Researcher: The target is a glutaredoxin domain-containing protein from Bacillaceae: MKPILYTIDGCVECFQVRRHLLTANIEFREKNLLKDRKSATEVFTLVGEVIAPVFVDGEKIVKGLDICHL

The starting design is a 77-residue minibinder: GRSVEVIDVDVEVEEEDGKYYYRLKYIIEVEKDGETYILTFWISVEKDEELSEKELERLIESYQRDFVDIAKTIVGF

In silico complex, binder last:
Amino acid sequence: MKPILYTIDGCVECFQVRRHLLTANIEFREKNLLKDRKSATEVFTLVGEVIAPVFVDGEKIVKGLDICHL
Amino acid sequence: GRSVEVIDVDVEVEEEDGKYYYRLKYIIEVEKDGETYILTFWISVEKDEELSEKELERLIESYQRDFVDIAKTIVGF
């Protein structure tokens, strides 16, 4: 099952993280919180607030620019 | 009954190398069926120039509308 990257349109950190994951050849599905409102519920359930970016790979959850260390 | 209220909006601005970074934090209170939910939303936006007061107000209002709709979705309006 592919990892999921949760994003919000216009988010500067999301742009940076997406570029990192693509450069590192890490495959992922992207869920846009503004276009898919159920994805916002998923993020809220996982981390307790509505934020982006959030990267989920199985039980591994990484928030914000820490995703650039993957 | 149902209600949704934006009870706080915090804006932080940081300037770095000619770029302006606006960090917006929204606290939205949702009441539904006697239950109260407090939801926190964050977004950081980069701009090439400092926003005017009107431009900043428009940016805040744009994300506020989206986040209010998301708050309703999370609570199940």
């Amino acid at each position: 099952m592919k990892p999921i990257l949760y994003t919000i349109d216009g988010c500067v950190e999301c742009f940076q993280v997406r570029r990192h994951l693509l450069t590192a050849n890490i495959e992922f599905r992207e869920k846009n919180l503004l276009k898919d409102r159920k994805s916002a519920t998923e993020v809220f359930t996982l981390v307790g607030e509505v934020i982006a970016p959030v990267f989920v790979d199985g039980e591994k959850i990484v928030k914000g620019l820490d995703i650039c260390h993957l | 009954g149902r209600s949704v209220e934006v009870i706080d909006v915090d804006v932080e601005v940081e300037e770095e190398d000619g770029k302006y970074y606006y960090r917006l934090k929204y606290i939205i209170e949702v009441e539904k069926d006697g239950e109260t939910y407090i939801l926190t939303f964050w977004i950081s936006v980069e701009k090439d120039e400092e926003l005017s007061e009107k431009e900043l107000e428009r940016l805040i209002e744009s994300y506020q509308r989206d986040f209010v709709d998301i708050a309703k979705t999370i609570v199940g309006f």

Where do they meet?

Modeller: The binder's third strand forms backbone hydrogen bonds with target loop residues V12 and V50, while its helix lies against target I8, L34 and a helix bearing R37 and F44. Structures and binding changes alike come from a model's predictions, not from measurements.

Researcher: How would F67->I change the interaction with the target?

Modeller: It would weaken it greatly, the model predicts. F67, on the binder's helix, rests against target I8, a contact the smaller isoleucine may not preserve. The candidate has no reliable placement, so the start remains the working design.

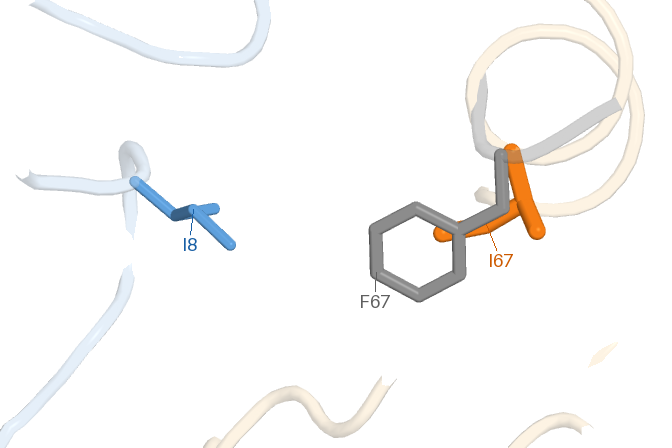
F67->I beside target I8, with the old side chain gray, the new one orange and the target blue. Here and below, any dashes link polar atoms that lie close in one sampled model; the text goes by what most predictions agree on, which may be fewer bonds.

Researcher: Would dropping L39->K, E46->D and D69->F mean missing a better binder?

Modeller: No, predicted binding falls sharply, with no dependable pose. Originally, strand residues L39 and E46 touch target F44 and V12, and helix residue D69 pairs with target R37. Any of these swaps could be responsible.

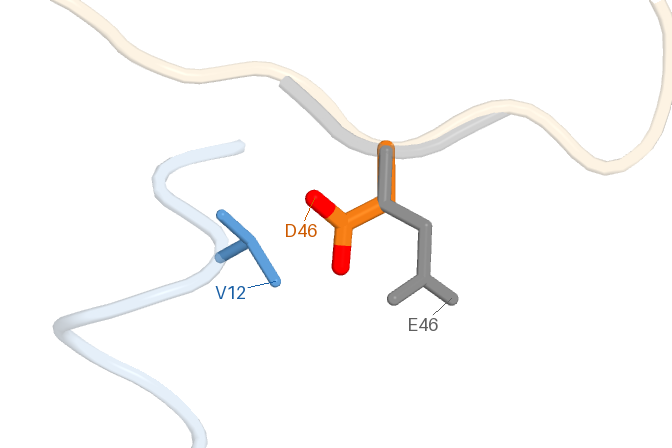
E46->D near target V12, laid onto the earlier design's pose.

Researcher: How would L39->M, I43->M and S44->M change engagement?

Modeller: Modelled engagement stays about the same. On the strand, M39 still meets target F44 and M43 target I8 and C11, while M44 adds packing against target V12. Flexible methionine seems tolerated, but nothing carries forward.

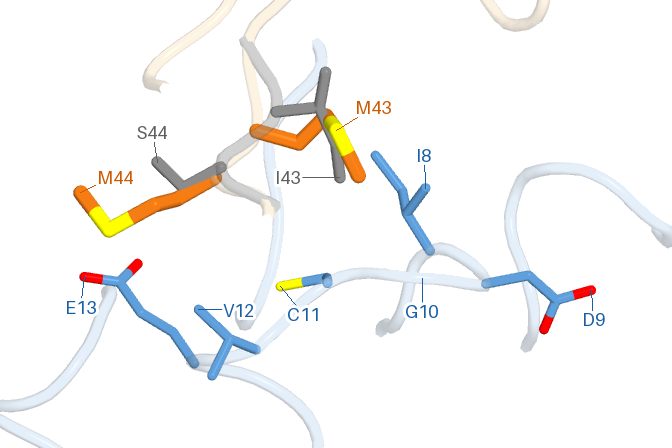
I43->M and S44->M beside target I8 through E13.

Researcher: What would L39->D, D66->M and I70->A do to the interaction?

Modeller: They are predicted to weaken it severely, leaving the pose uncertain. Plausible causes are a charge beside target F44, loss of the helix's salt bridge from D66 to target R37, and less bulk against target R37 and A40.

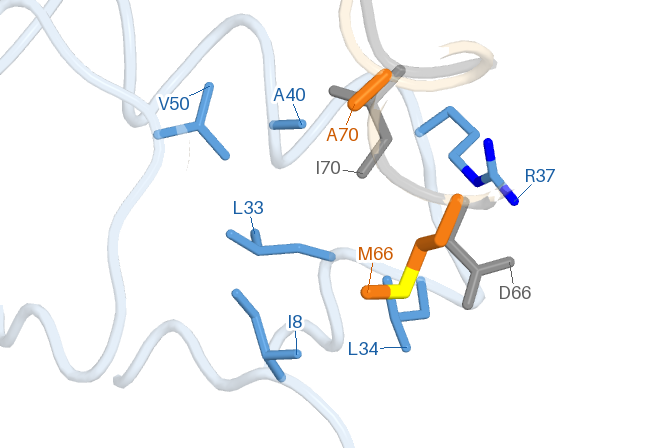
I70->A and D66->M near target L34, R37 and A40, laid onto the earlier design's pose.

Researcher: Would I miss a better binder by skipping L39->I?

Modeller: Yes, predicted binding is far stronger, and this becomes the working design. Both side chains touch target F44, so the contacts don't explain the gain. Isoleucine branches near the backbone, which may suit this strand position better.

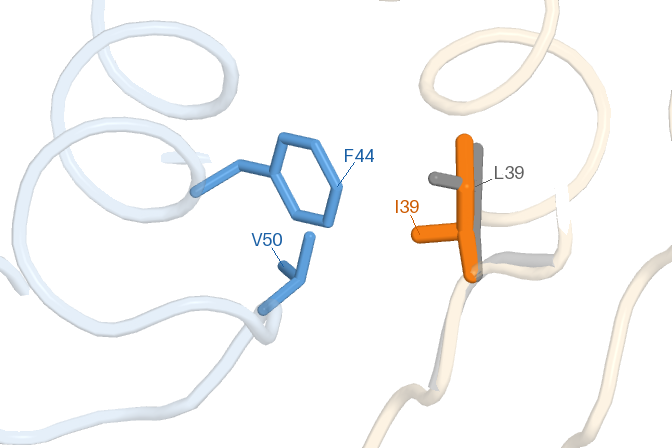
L39->I beside target F44 and V50.

Researcher: How would E46->D, D66->V and D69->H affect engagement?

Modeller: Computed engagement is much weaker, with no trustworthy placement. Both helix acids that pair with target R37 disappear, a plausible cost, though the side chain against target V12 also shortens.

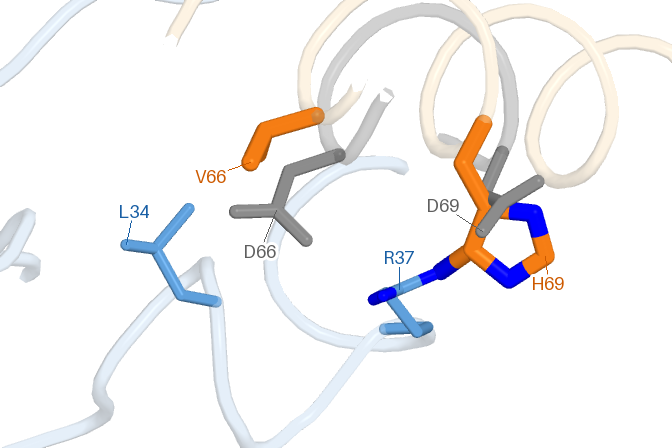
D66->V and D69->H near target L34 and R37.

Researcher: How would T73->V alter the interaction?

Modeller: The prediction is little change. Threonine and valine are similarly shaped, and either reaches target R37 from the binder's helix. The working design keeps T73.

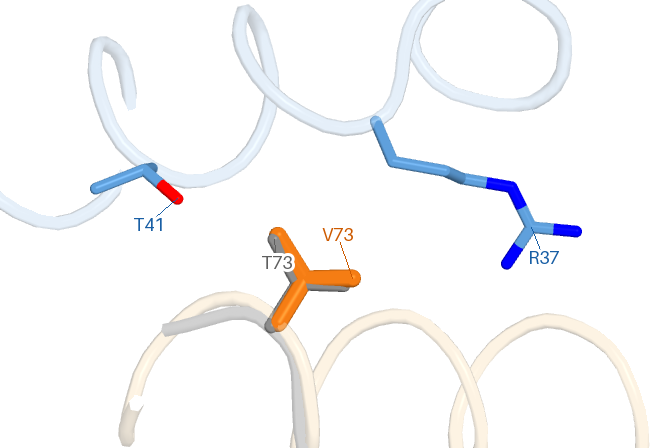
T73->V beside target R37 and T41.

Researcher: I'm tempted to drop S44->N. Would I lose a better binder?

Modeller: No, expected binding is about the same. Asparagine keeps the backbone bond to target V12, touches V12 and E13, and hydrogen-bonds to E13. The extra contacts bring no evident gain, so S44 stays.

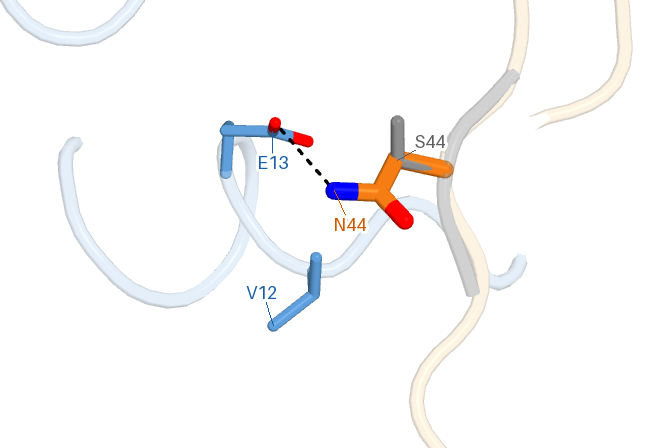
S44->N beside target V12 and E13.

Researcher: What does W42->Y do to engagement?

Modeller: It leaves modelled engagement essentially unchanged and isn't kept. Tyrosine trades tryptophan's hydrogen bond to target E49 for packing, while preserving the strand's contacts with target V50 and I51.

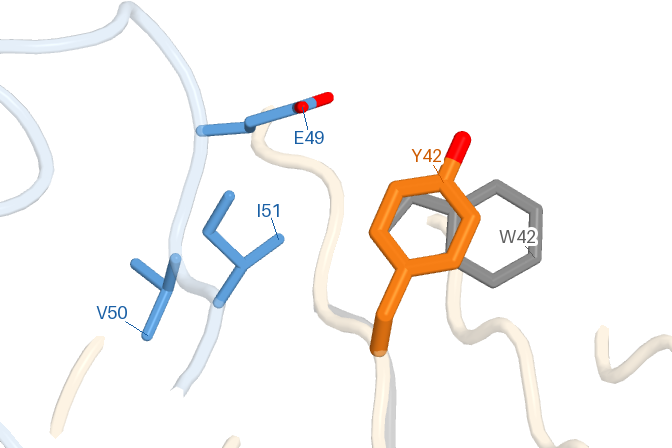
W42->Y beside target E49, V50 and I51.

Researcher: How would K25->R, W42->R and S44->T change the interaction?

Modeller: They would strengthen it, by prediction, and all join the working design. R42 forms a salt bridge with target E49, which binder T40 now touches too, and T44 adds packing against target V12. Position 25, on the second strand, has no lasting contact either way. Charge pairing may help, but no swap is isolated.

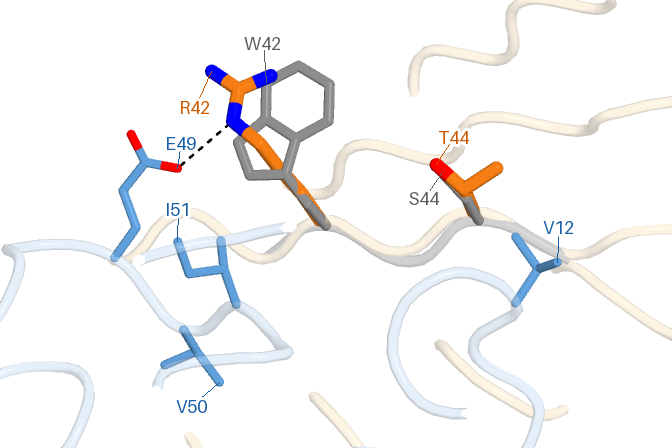
W42->R and S44->T with target V12, E49, V50 and I51.

Researcher: Would omitting the candidate with I39->L, R42->W and T73->V cost me a better binder?

Modeller: No, predicted binding declines steeply. Target E49 loses its salt bridge and its contact with binder T40, although packing against target F44 and R37 persists. Since T73->V alone changes little, the two reversions are the likelier causes.

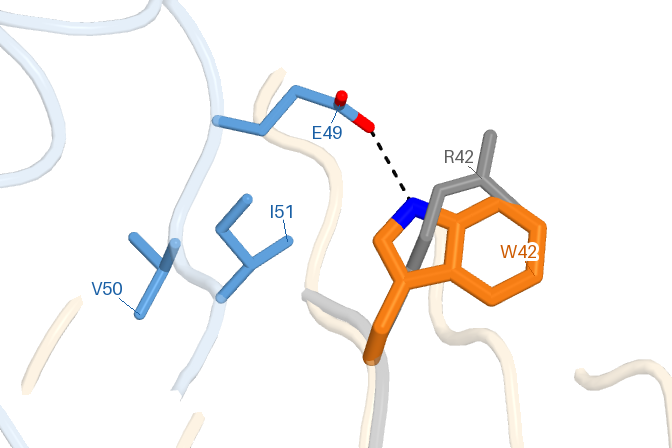
R42->W beside target E49, V50 and I51.

Researcher: How does engagement respond to F41->I, R42->Y and I74->W?

Modeller: It weakens greatly in the model, and no convincing pose emerges. Tyrosine cannot form the salt bridge to target E49, and I41 reshapes the side chain facing target V50. On the binder's helix, tryptophan may crowd target T41 and F44.

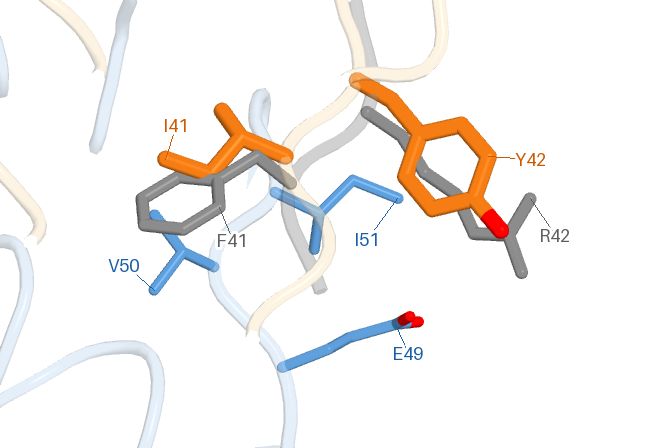
R42->Y and F41->I near target E49, V50 and I51.

Researcher: Would D69->E change the interaction?

Modeller: Likely not, according to the prediction. The longer acid still touches target R37 but loses the salt bridge, suggesting that this particular bridge is dispensable. D69 stays.

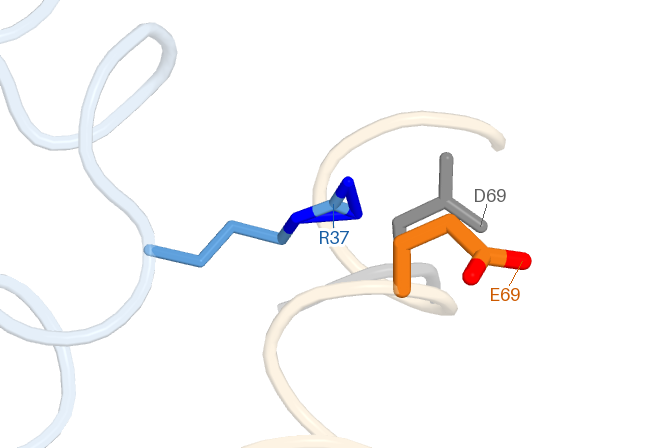
D69->E beside target R37.

Researcher: If I drop R42->H, E46->F and I74->W, do I miss a better binder?

Modeller: No, expected binding is far weaker and the placement is unreliable. Mostly neutral histidine is probably a poorer partner for target E49, and larger rings may fit badly against target V12, T41 and F44. I74->W is again suspect, though never tried alone.

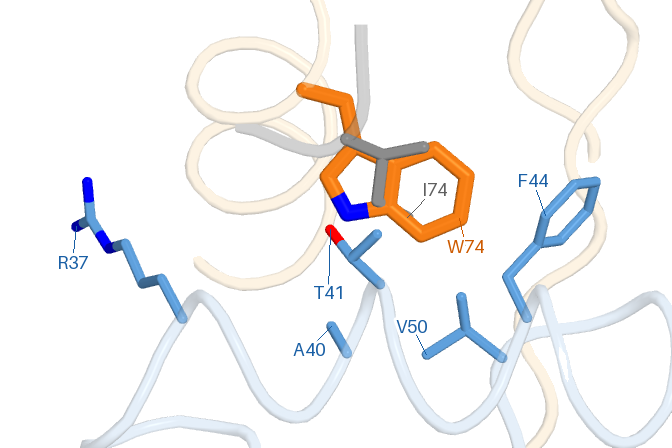
I74->W near target A40, T41 and F44.

Researcher: How would F41->A, E46->M and T73->V change engagement?

Modeller: They strengthen predicted engagement and enter the working design. A41, M46 and V73 retain contact with target V50, V12 and R37, respectively. Binder F67 now reaches target V50 too, while binder T40 leaves target E49. Alanine may make room and methionine may suit the nonpolar valine, but their contributions can't be separated.

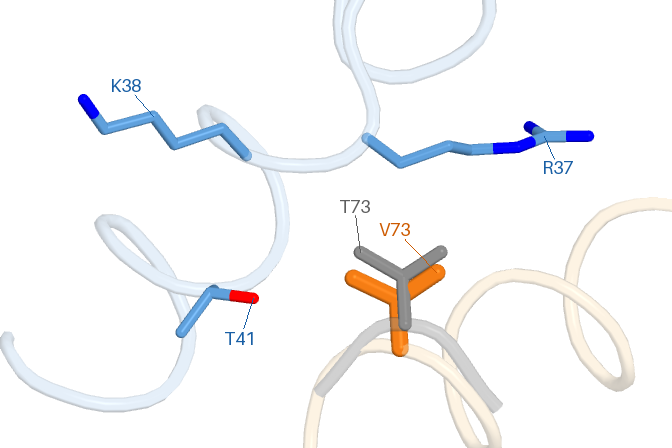
T73->V beside target R37, K38 and T41.

Researcher: What would I38->L, R42->L and V73->M do to the interaction?

Modeller: They would weaken it, the model suggests. Strand position 38 loses its glancing contact with target F44, while M73 still meets target R37. Losing the salt bridge to target E49 may outweigh new packing by binder T40 and Y63 against target E49 and L34.

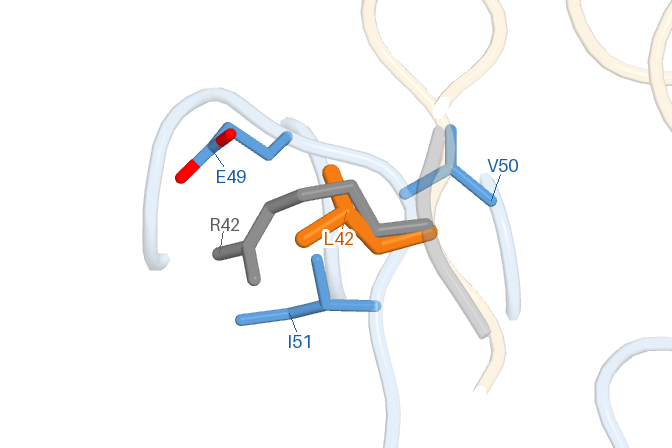
R42->L beside target E49, V50 and I51.

Researcher: Would leaving out Y63->A mean missing a better binder?

Modeller: No, predicted binding declines. This helix tyrosine hydrogen-bonds to the backbone of target D9, whereas alanine makes no sustained contact. Binder D66 and D69 also lose their salt bridges to target R37, so Y63 may help seat the helix.

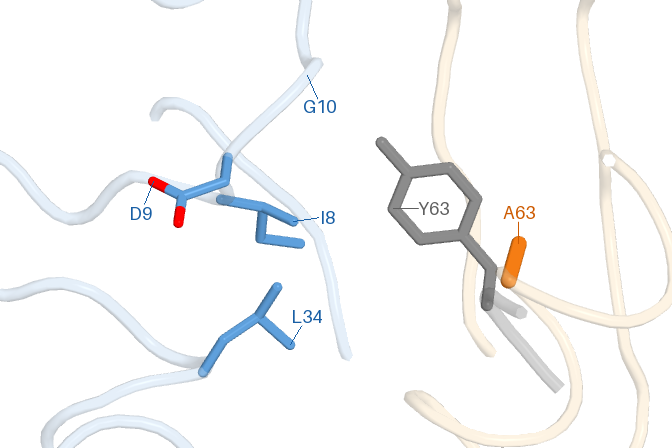
Y63->A near target I8, D9, G10 and L34.

Researcher: Which design comes out best overall?

Modeller: The one carrying K25->R, L39->I, F41->A, W42->R, S44->T, E46->M and T73->V has a confidently modelled interface and far stronger predicted binding than the start: GRSVEVIDVDVEVEEEDGKYYYRLRYIIEVEKDGETYIITARITVMKDEELSEKELERLIESYQRDFVDIAKVIVGF

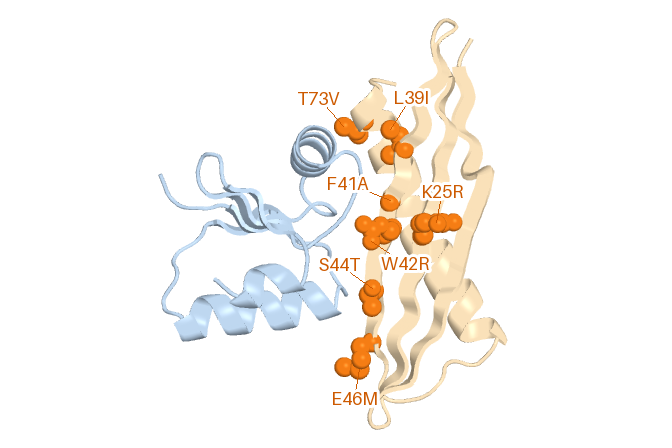
The final complex, with the target pale blue, the binder pale orange and side chains that differ from the start as orange spheres.

Researcher: So what does this target want from a binder?

Modeller: The predictions favor a strand whose backbone bonds to target V50 and V12 through positions 40, 42 and 44. Isoleucine at 39, against target F44, is the clearest single gain. Arginine at 42, facing target E49, has support only from combined swaps, as do small A41 and the T44 and M46 side chains against target V12. Nonpolar I43 covers target I8 and C11.

On the binder's helix, they favor Y63 bonding to target D9 and aromatic F67 against target I8 and V50. With less direct evidence, they favor an acid at 66 for target R37 and isoleucines at 70 and 74. Positions 69 and 73 tolerate conservative swaps. The predictions argue against shrinking Y63 or F67 and, more tentatively, against charge at 39, tryptophan at 74, or removing both acids that face target R37.